Biochemist: The target is [ribosomal protein bS18]-alanine N-acetyltransferase from Rhodobacterales: MKPEKLANIHAAAFPKGRSWSTAEFRKMQDNPYTYLTTEEHGFAIWRSIANEAELLTIAVHPSQQNRGFGNSLMQNWMAQAAETANTAFLEVATNNASACKLYEKFGFLTVSLRKNYYAIEKGFIHAKLMRARLPFTHIQRAQ

The starting nanobody, numbered sequentially along the chain, is: QVQLVESGGGLVQPGRSLRLSCAASGYPIEFFSMAWYRQAPGKQRELVASISFLGRTSYADSVKGRFTISRDNGKNTVYLQMNSLKPEDTAVYYCNVRNYDYWGQGTQVTVSS

A model of the two together, with the target as the first chain:
């Protein structure tokens, strides 16, 4: 998937959030520690170092959301990351309920609250750090 | 193998400036998100500033407009320019690879008349 298409999907998926530019996606593709996992209508970008994998961003085009592409992306990037890492982690804004629900479905648990992580004009947005074991197994969902 | 060494702290009067440096070894910082944290006596460690692997910066409200995070990839070094220092900026300042357990030893900044 070319940087222009990545940028278009990302901008569509984050209409009020901060999306990445084409130049930023091109710079990310030159980063030797990052990996791109793609689907027909979405992608995940993740990083692997020192037995840990970090999900940096995940996006599905809004016209194709709720069709299982988010689940498929999660399954695929986590399976690829499990080849070299035993732990996955990510950072998510506490007010992003749909993303948090997706991550919890794949075994991510909150391990730290980053209070007042983003300063804004009328206050702060908190973030949380979440971790999951790799590989992900369906046994975790029964719990 | 990953080492972060902070420097540039000291005792300064209110209103003055300091520049902190964080020299990294063992991996190239240009590909990672870097952050400055601080911890005052008796308080929790708090995020001060960050620079993402894409070059985007963010700041705590208490330092916005006064502090600037930057990096020099050629020197593998992250900086915190601290202007208009106040007594409440007194703390140990730590450099960190964001969301990783890679920390420096810290450098003391004391703002007092």
């Amino acid at each position: 998937m070319k940087p222009e298409k990545l940028a278009n999907i990302h901008a569509a998926a984050f209409p009020k959030g901060r999306s990445w530019s084409t130049a930023e996606f091109r710079k990310m593709q030159d980063n030797p520690y990052t990996y791109l996992t793609t689907e027909e209508h979405g992608f995940a970008i993740w990083r692997s170092i020192a037995n840990e994998a970090e999900l940096l961003t995940i996006a599905v085009h809004p016209s194709q959301q709720n069709r299982g592409f988010g689940n498929s992306l999660m399954q695929n990037w986590m399976a690829q990351a499990a080849e070299t890492a035993n732990t996955a982690f990510l950072e998510v804004a506490t007010n992003n309920a749909s993303a948090c629900k997706l991550y919890e479905k794949f075994g991510f648990l909150t391990v730290s609250l980053r209070k007042n992580y983003y300063a804004i004009e009328k206050g702060f947005i908190h973030a949380k750090l979440m971790r999951a074991r790799l590989p992900f197994t369906h046994i975790q969902r029964a719990q | 193998q990953v080492q972060l060494v902070e420097s540039g702290g000291g005792l300064v009067q209110p209103g003055r400036s300091l520049r902190l440096s964080c020299a990294a070894s063992g991996y190239p910082i240009e590909f990672f998100s870097m952050a400055w944290y601080r911890q005052a006596p008796g308080k929790q460690r708090e995020l001060v500033a960050s620079i993402s692997f894409l070059g985007r910066t963010s700041y705590a409200d208490s330092v916005k407009g006064r502090f600037t995070i930057s990096r020099d990839n050629g020197k593998n070094t992250v900086y915190l320019q601290m202007n208009s220092l106040k007594p409440e900026d007194t703390a140990v300042y730590y450099c960190n690879v964001r969301n990783y357990d890679y920390w420096g030893q810290g450098t003391q900044v004391t703002v007092s008349s």

Structural biologist: Every structure and binding outcome here is computed rather than measured.

Biochemist: Is complex formation favoured or disfavoured by F31Y with R98G?

Structural biologist: Disfavoured, in the prediction. In CDR1, tyrosine keeps F31's packing on target N31, P32 and Y33 but loses a backbone hydrogen bond to target R47. In CDR3, glycine gives up R98's salt bridge to target E91 and its hold on target Y117. That may be the larger cost, though the mutations come together.

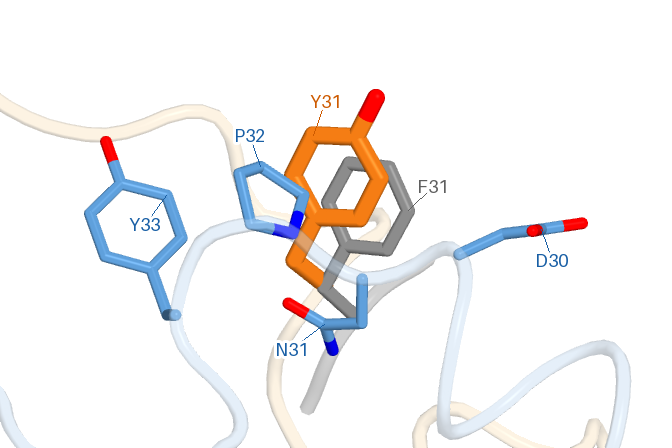
F31Y beside target D30, N31, P32 and Y33, with the old side chain gray, the new one orange and target residues blue. Dashes in these pictures mark polar contacts in a single prediction; the text follows the consensus of the predictions, so the two can differ.

Biochemist: What is the net effect of P28V on binding?

Structural biologist: A predicted loss. P28 in CDR1 rests against target Y33, and valine yields no reliable pose. Proline's rigid ring may help shape the loop.

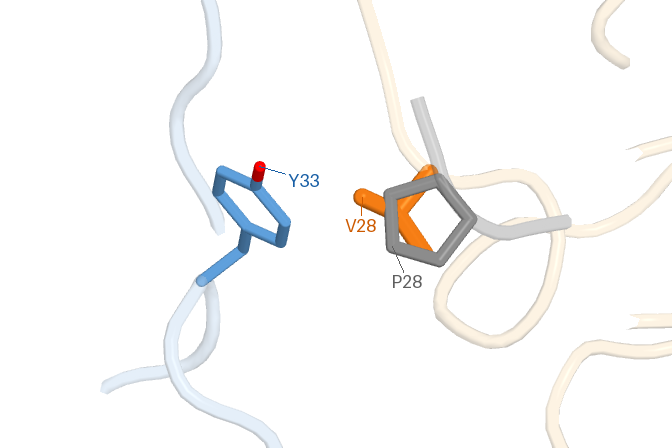
P28V beside target Y33.

Biochemist: Would the F53Y variant bind better or worse than the parent sequence?

Structural biologist: Worse, as modelled. F53 in CDR2 lies against target W20 and L56. The variant cannot be placed confidently, but a hydroxyl plausibly suits those nonpolar neighbours poorly.

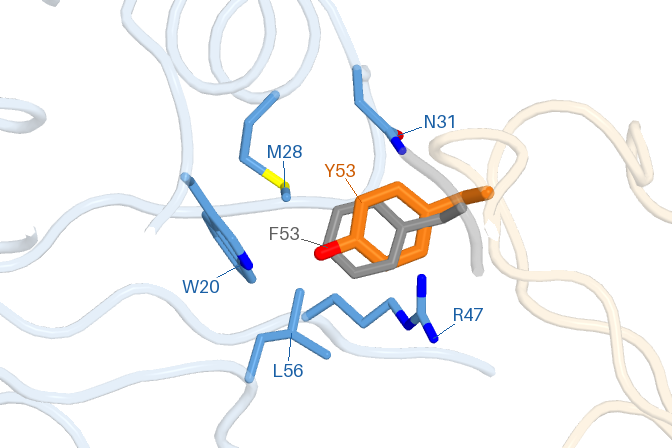
F53Y with target W20, M28, N31, R47 and L56.

Biochemist: Does F31K with R56Q leave the target bound more firmly?

Structural biologist: No, much less firmly, by prediction. Lysine removes the ring that packs around target Y33. Glutamine removes the charge of CDR2's R56, which pairs with target E24 and hydrogen-bonds to the backbone of target S19. With no dependable pose, I cannot divide the blame.

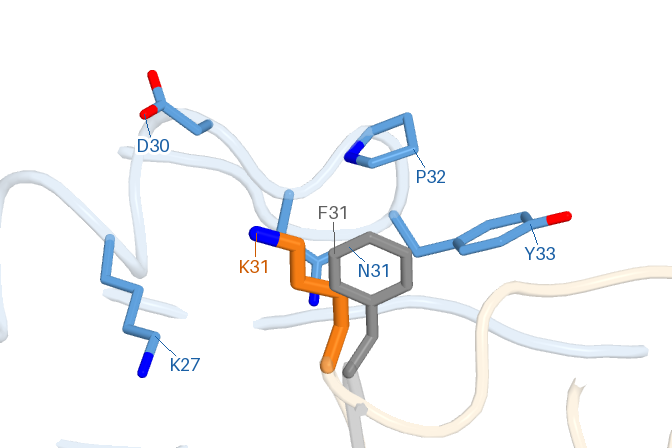
F31K with target K27, D30, N31, P32 and Y33.

Biochemist: Do L54F and R98E together favour or disfavour the complex?

Structural biologist: They are predicted to disfavour it. In CDR2, phenylalanine keeps L54's packing on target W20 and E24 and adds target M28. Glutamate at 98 still hydrogen-bonds to target Y117 but cannot form the salt bridge to target E91. Losing that charge pair may outweigh the extra packing.

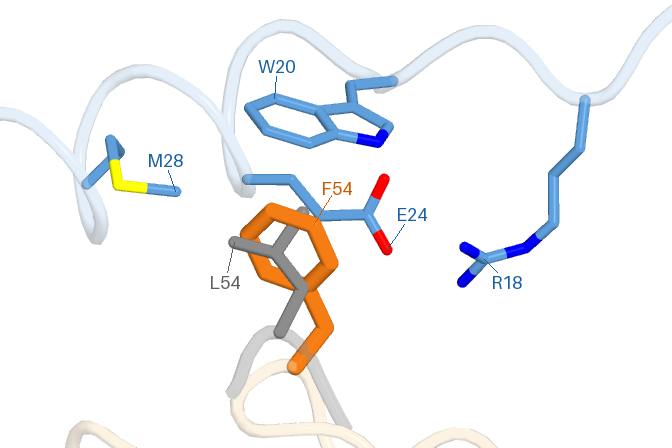
L54F with target R18, W20, E24 and M28.

Biochemist: What is the net effect of R56L with Y102F?

Structural biologist: A computed loss in binding. Leucine can supply neither R56's salt bridge nor its hydrogen bond, whereas Y102 in CDR3 only grazes target A50. I suspect the arginine matters more, but the variant's placement is uncertain.

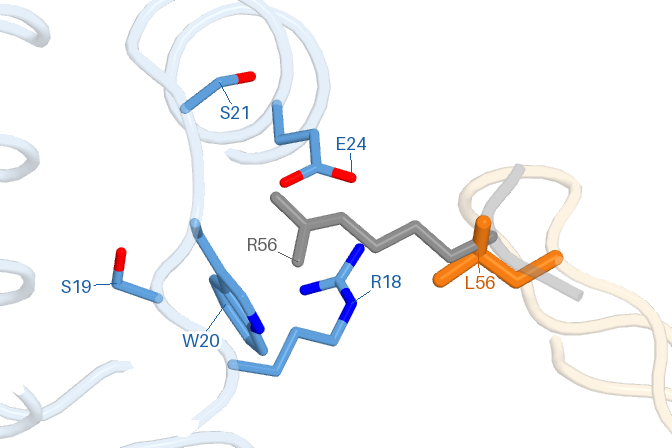
R56L with target R18, S19, W20, S21 and E24.

Biochemist: Would N99Y with Y100W bind better or worse?

Structural biologist: Worse is the prediction. In CDR3, N99 hydrogen-bonds to target E91 and R114, while Y100 leans on target I49 and F89. Two larger side chains may crowd these strands, though no trustworthy pose shows it.

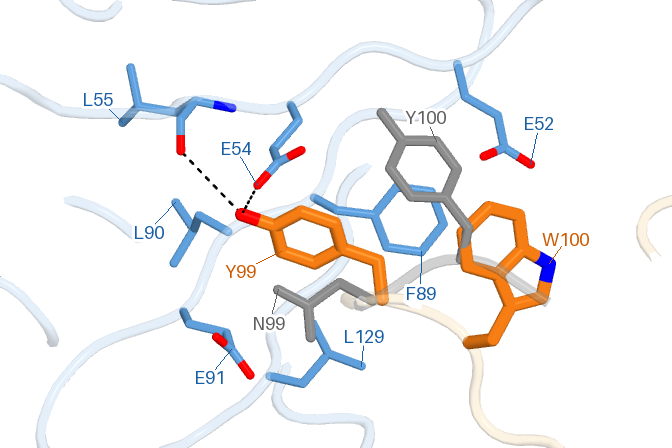
N99Y and Y100W with target E52, E54, L55, F89, L90, E91 and L129.

Biochemist: Does L54W hold the target more firmly than the parent sequence does?

Structural biologist: No, less firmly in the model, and without a convincing pose. Tryptophan may be too bulky for leucine's place against target W20 and E24.

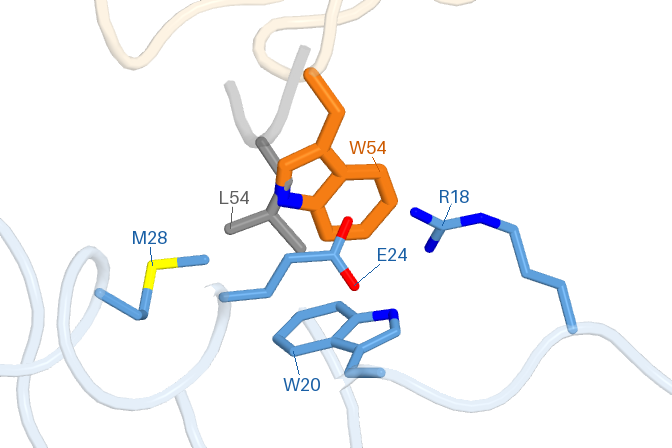
L54W with target R18, W20, E24 and M28.

Biochemist: Is the complex favoured by F32I with L54Q?

Structural biologist: It is predicted to be disfavoured. Isoleucine removes a CDR1 ring that packs on target Y33 and I49, and glutamine puts a polar group where leucine meets target W20. Either could hurt, and the new contacts are uncertain.

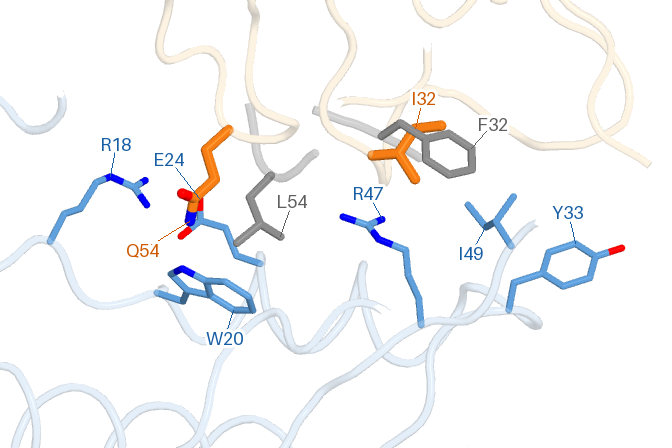
L54Q and F32I with target R18, W20, E24, Y33, R47 and I49.

Biochemist: What is the net effect of L54K?

Structural biologist: A large predicted loss, with no credible pose. Lysine might seem a partner for target E24, but leucine also covers target W20. Taken with the other replacements, this suggests the site prefers a moderately sized nonpolar side chain.

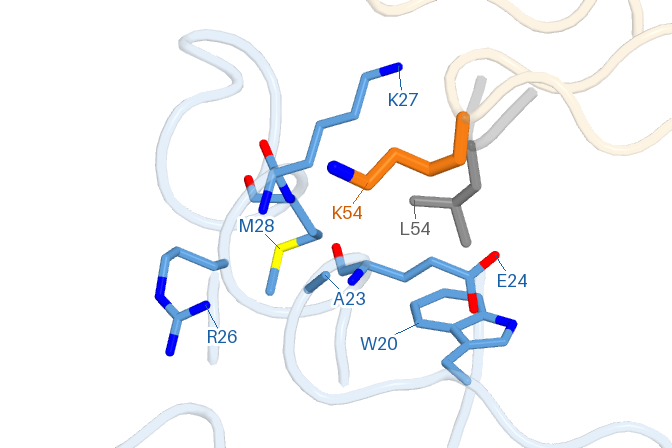
L54K laid onto the earlier design's pose, with target W20, A23, E24, R26, K27 and M28.

Biochemist: Would F31Q with Y100R bind better or worse?

Structural biologist: Better, as modelled, so this becomes the parent sequence. Glutamine hydrogen-bonds to target N31, packs on target Y33 and I49, and keeps the backbone bond to target R47. Arginine leaves target I49 but stays on target F89, forms salt bridges with target E52 and E54, and makes a backbone hydrogen bond to target R114. Those acids probably offset the like charge of nearby target R47. The pose also shifts: binder F53 and L54 reach target M28, while binder N99 leaves target R114 and L129. Neither mutation can take sole credit.

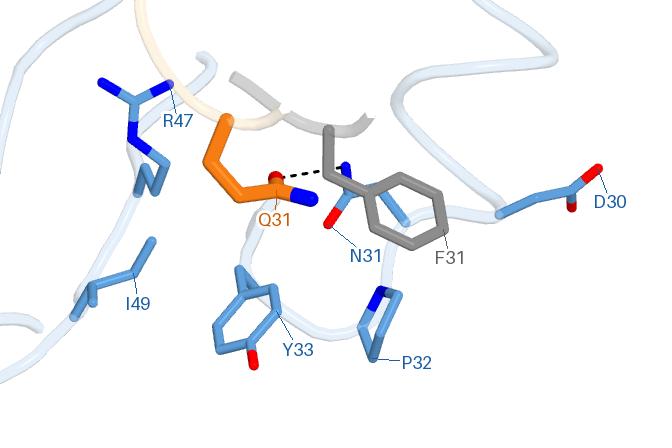
F31Q with target D30, N31, P32, Y33, R47 and I49.

Biochemist: Does N99T leave the target bound more firmly than this new parent sequence does?

Structural biologist: Yes, more firmly by prediction, and it is carried forward. In the shifted pose, asparagine and threonine both hydrogen-bond to target E54 and pack on target E54 and E91, so the contacts do not explain the gain.

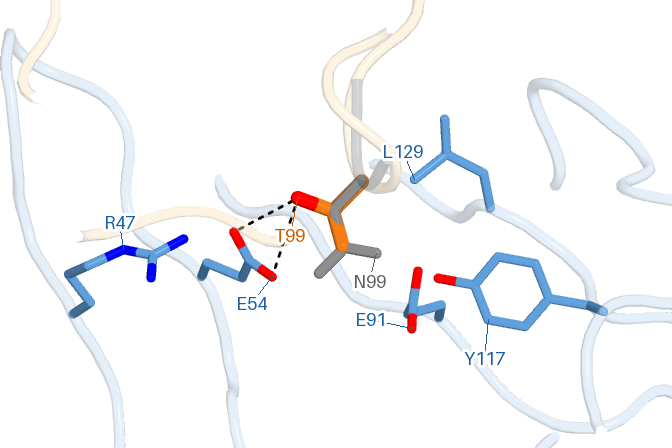
N99T with target R47, E54, E91, Y117 and L129.

Biochemist: Is complex formation favoured by T99P with Y102N?

Structural biologist: Disfavoured, as computed. Proline adds packing on target L90 and L129 but loses the hydrogen bond to target E54. Binder Y102 now hydrogen-bonds to target E52, and the shorter asparagine makes no lasting contact. Extra packing apparently fails to repay the lost bonds to these acids.

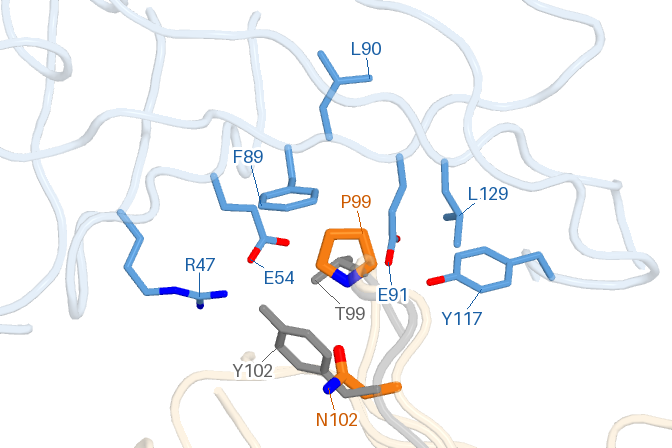
T99P and Y102N with target R47, E54, F89, L90, E91, Y117 and L129.

Biochemist: What is the net effect of F32H?

Structural biologist: A large predicted loss. F32 packs on target R47 and I49, and histidine keeps only the latter. Elsewhere, binder F53 and L54 lose target W20, and binder R56 comes near the like charge of target R18. The smaller, more polar ring seems to unsettle CDR2 as well, despite a new hydrogen bond from framework Y37 to target R114.

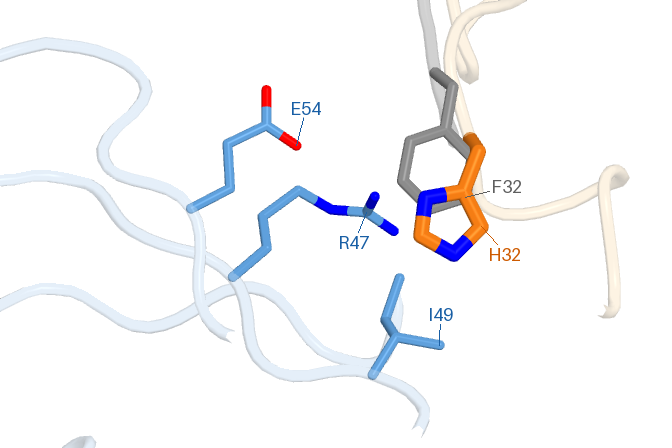
F32H with target R47, I49 and E54.

Biochemist: Would M34I with G55D bind better or worse than the parent sequence?

Structural biologist: Better, the prediction says, and both are kept. Position 34 in CDR1 has no steady target contact before or after. In CDR2, aspartate forms a salt bridge with target K27, where glycine made no lasting contact. Binder P28 also regains target Y33, binder R98 regains target E91, and binder N96 hydrogen-bonds to target R114. The new charge pair is a plausible cause, but I34 could contribute indirectly.

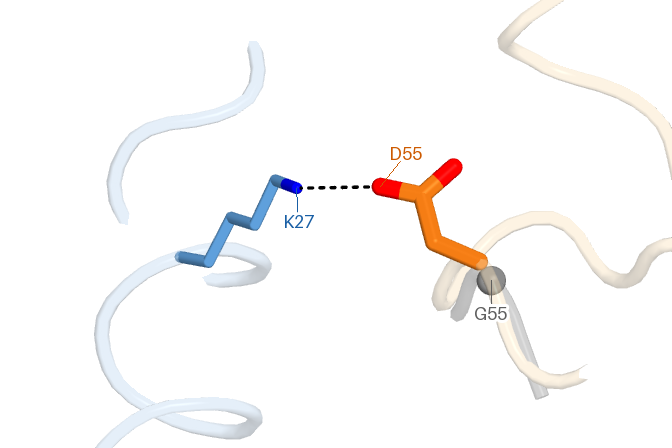
G55D beside target K27.

Biochemist: Which design is best overall?

Structural biologist: The one carrying F31Q, M34I, G55D, N99T and Y100R. Its modelled interface is confident, and it is predicted to bind far better than the start: QVQLVESGGGLVQPGRSLRLSCAASGYPIEQFSIAWYRQAPGKQRELVASISFLDRTSYADSVKGRFTISRDNGKNTVYLQMNSLKPEDTAVYYCNVRTRDYWGQGTQVTVSS

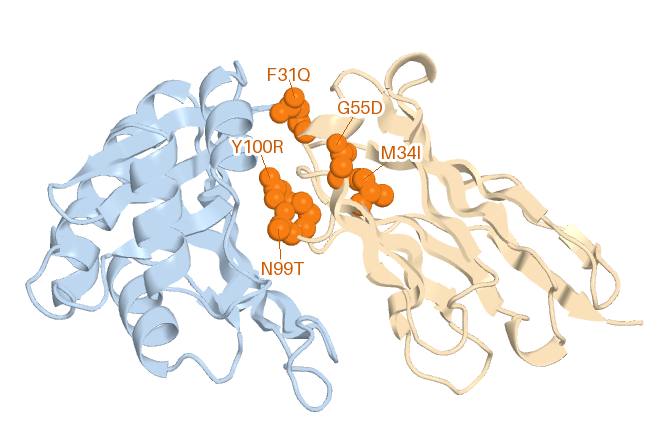
The final complex, with the target pale blue, the binder pale orange and side chains that differ from the start as orange spheres.

Biochemist: What does this target want from a binder?

Structural biologist: The predictions favour nonpolar packing flanked by matched charges. In CDR1, that means P28 against target Y33, F32 against target I49, and Q31 hydrogen-bonding to target N31. In CDR2, F53 and L54 cover target W20 and M28, with acidic D55 facing target K27 and basic R56 facing target E24. CDR3 meets the acidic strands with R98 for target E91, R100 for target E52 and E54, and a small hydrogen-bonding T99 between them.

The predictions argue against valine at binder position 28, histidine at 32, a hydroxyl at 53, and tryptophan or lysine at 54. Less certainly, since these come only in paired mutations, they discourage removing R56 or R98, or trading the hydrogen bonds at 99 and 102 for packing.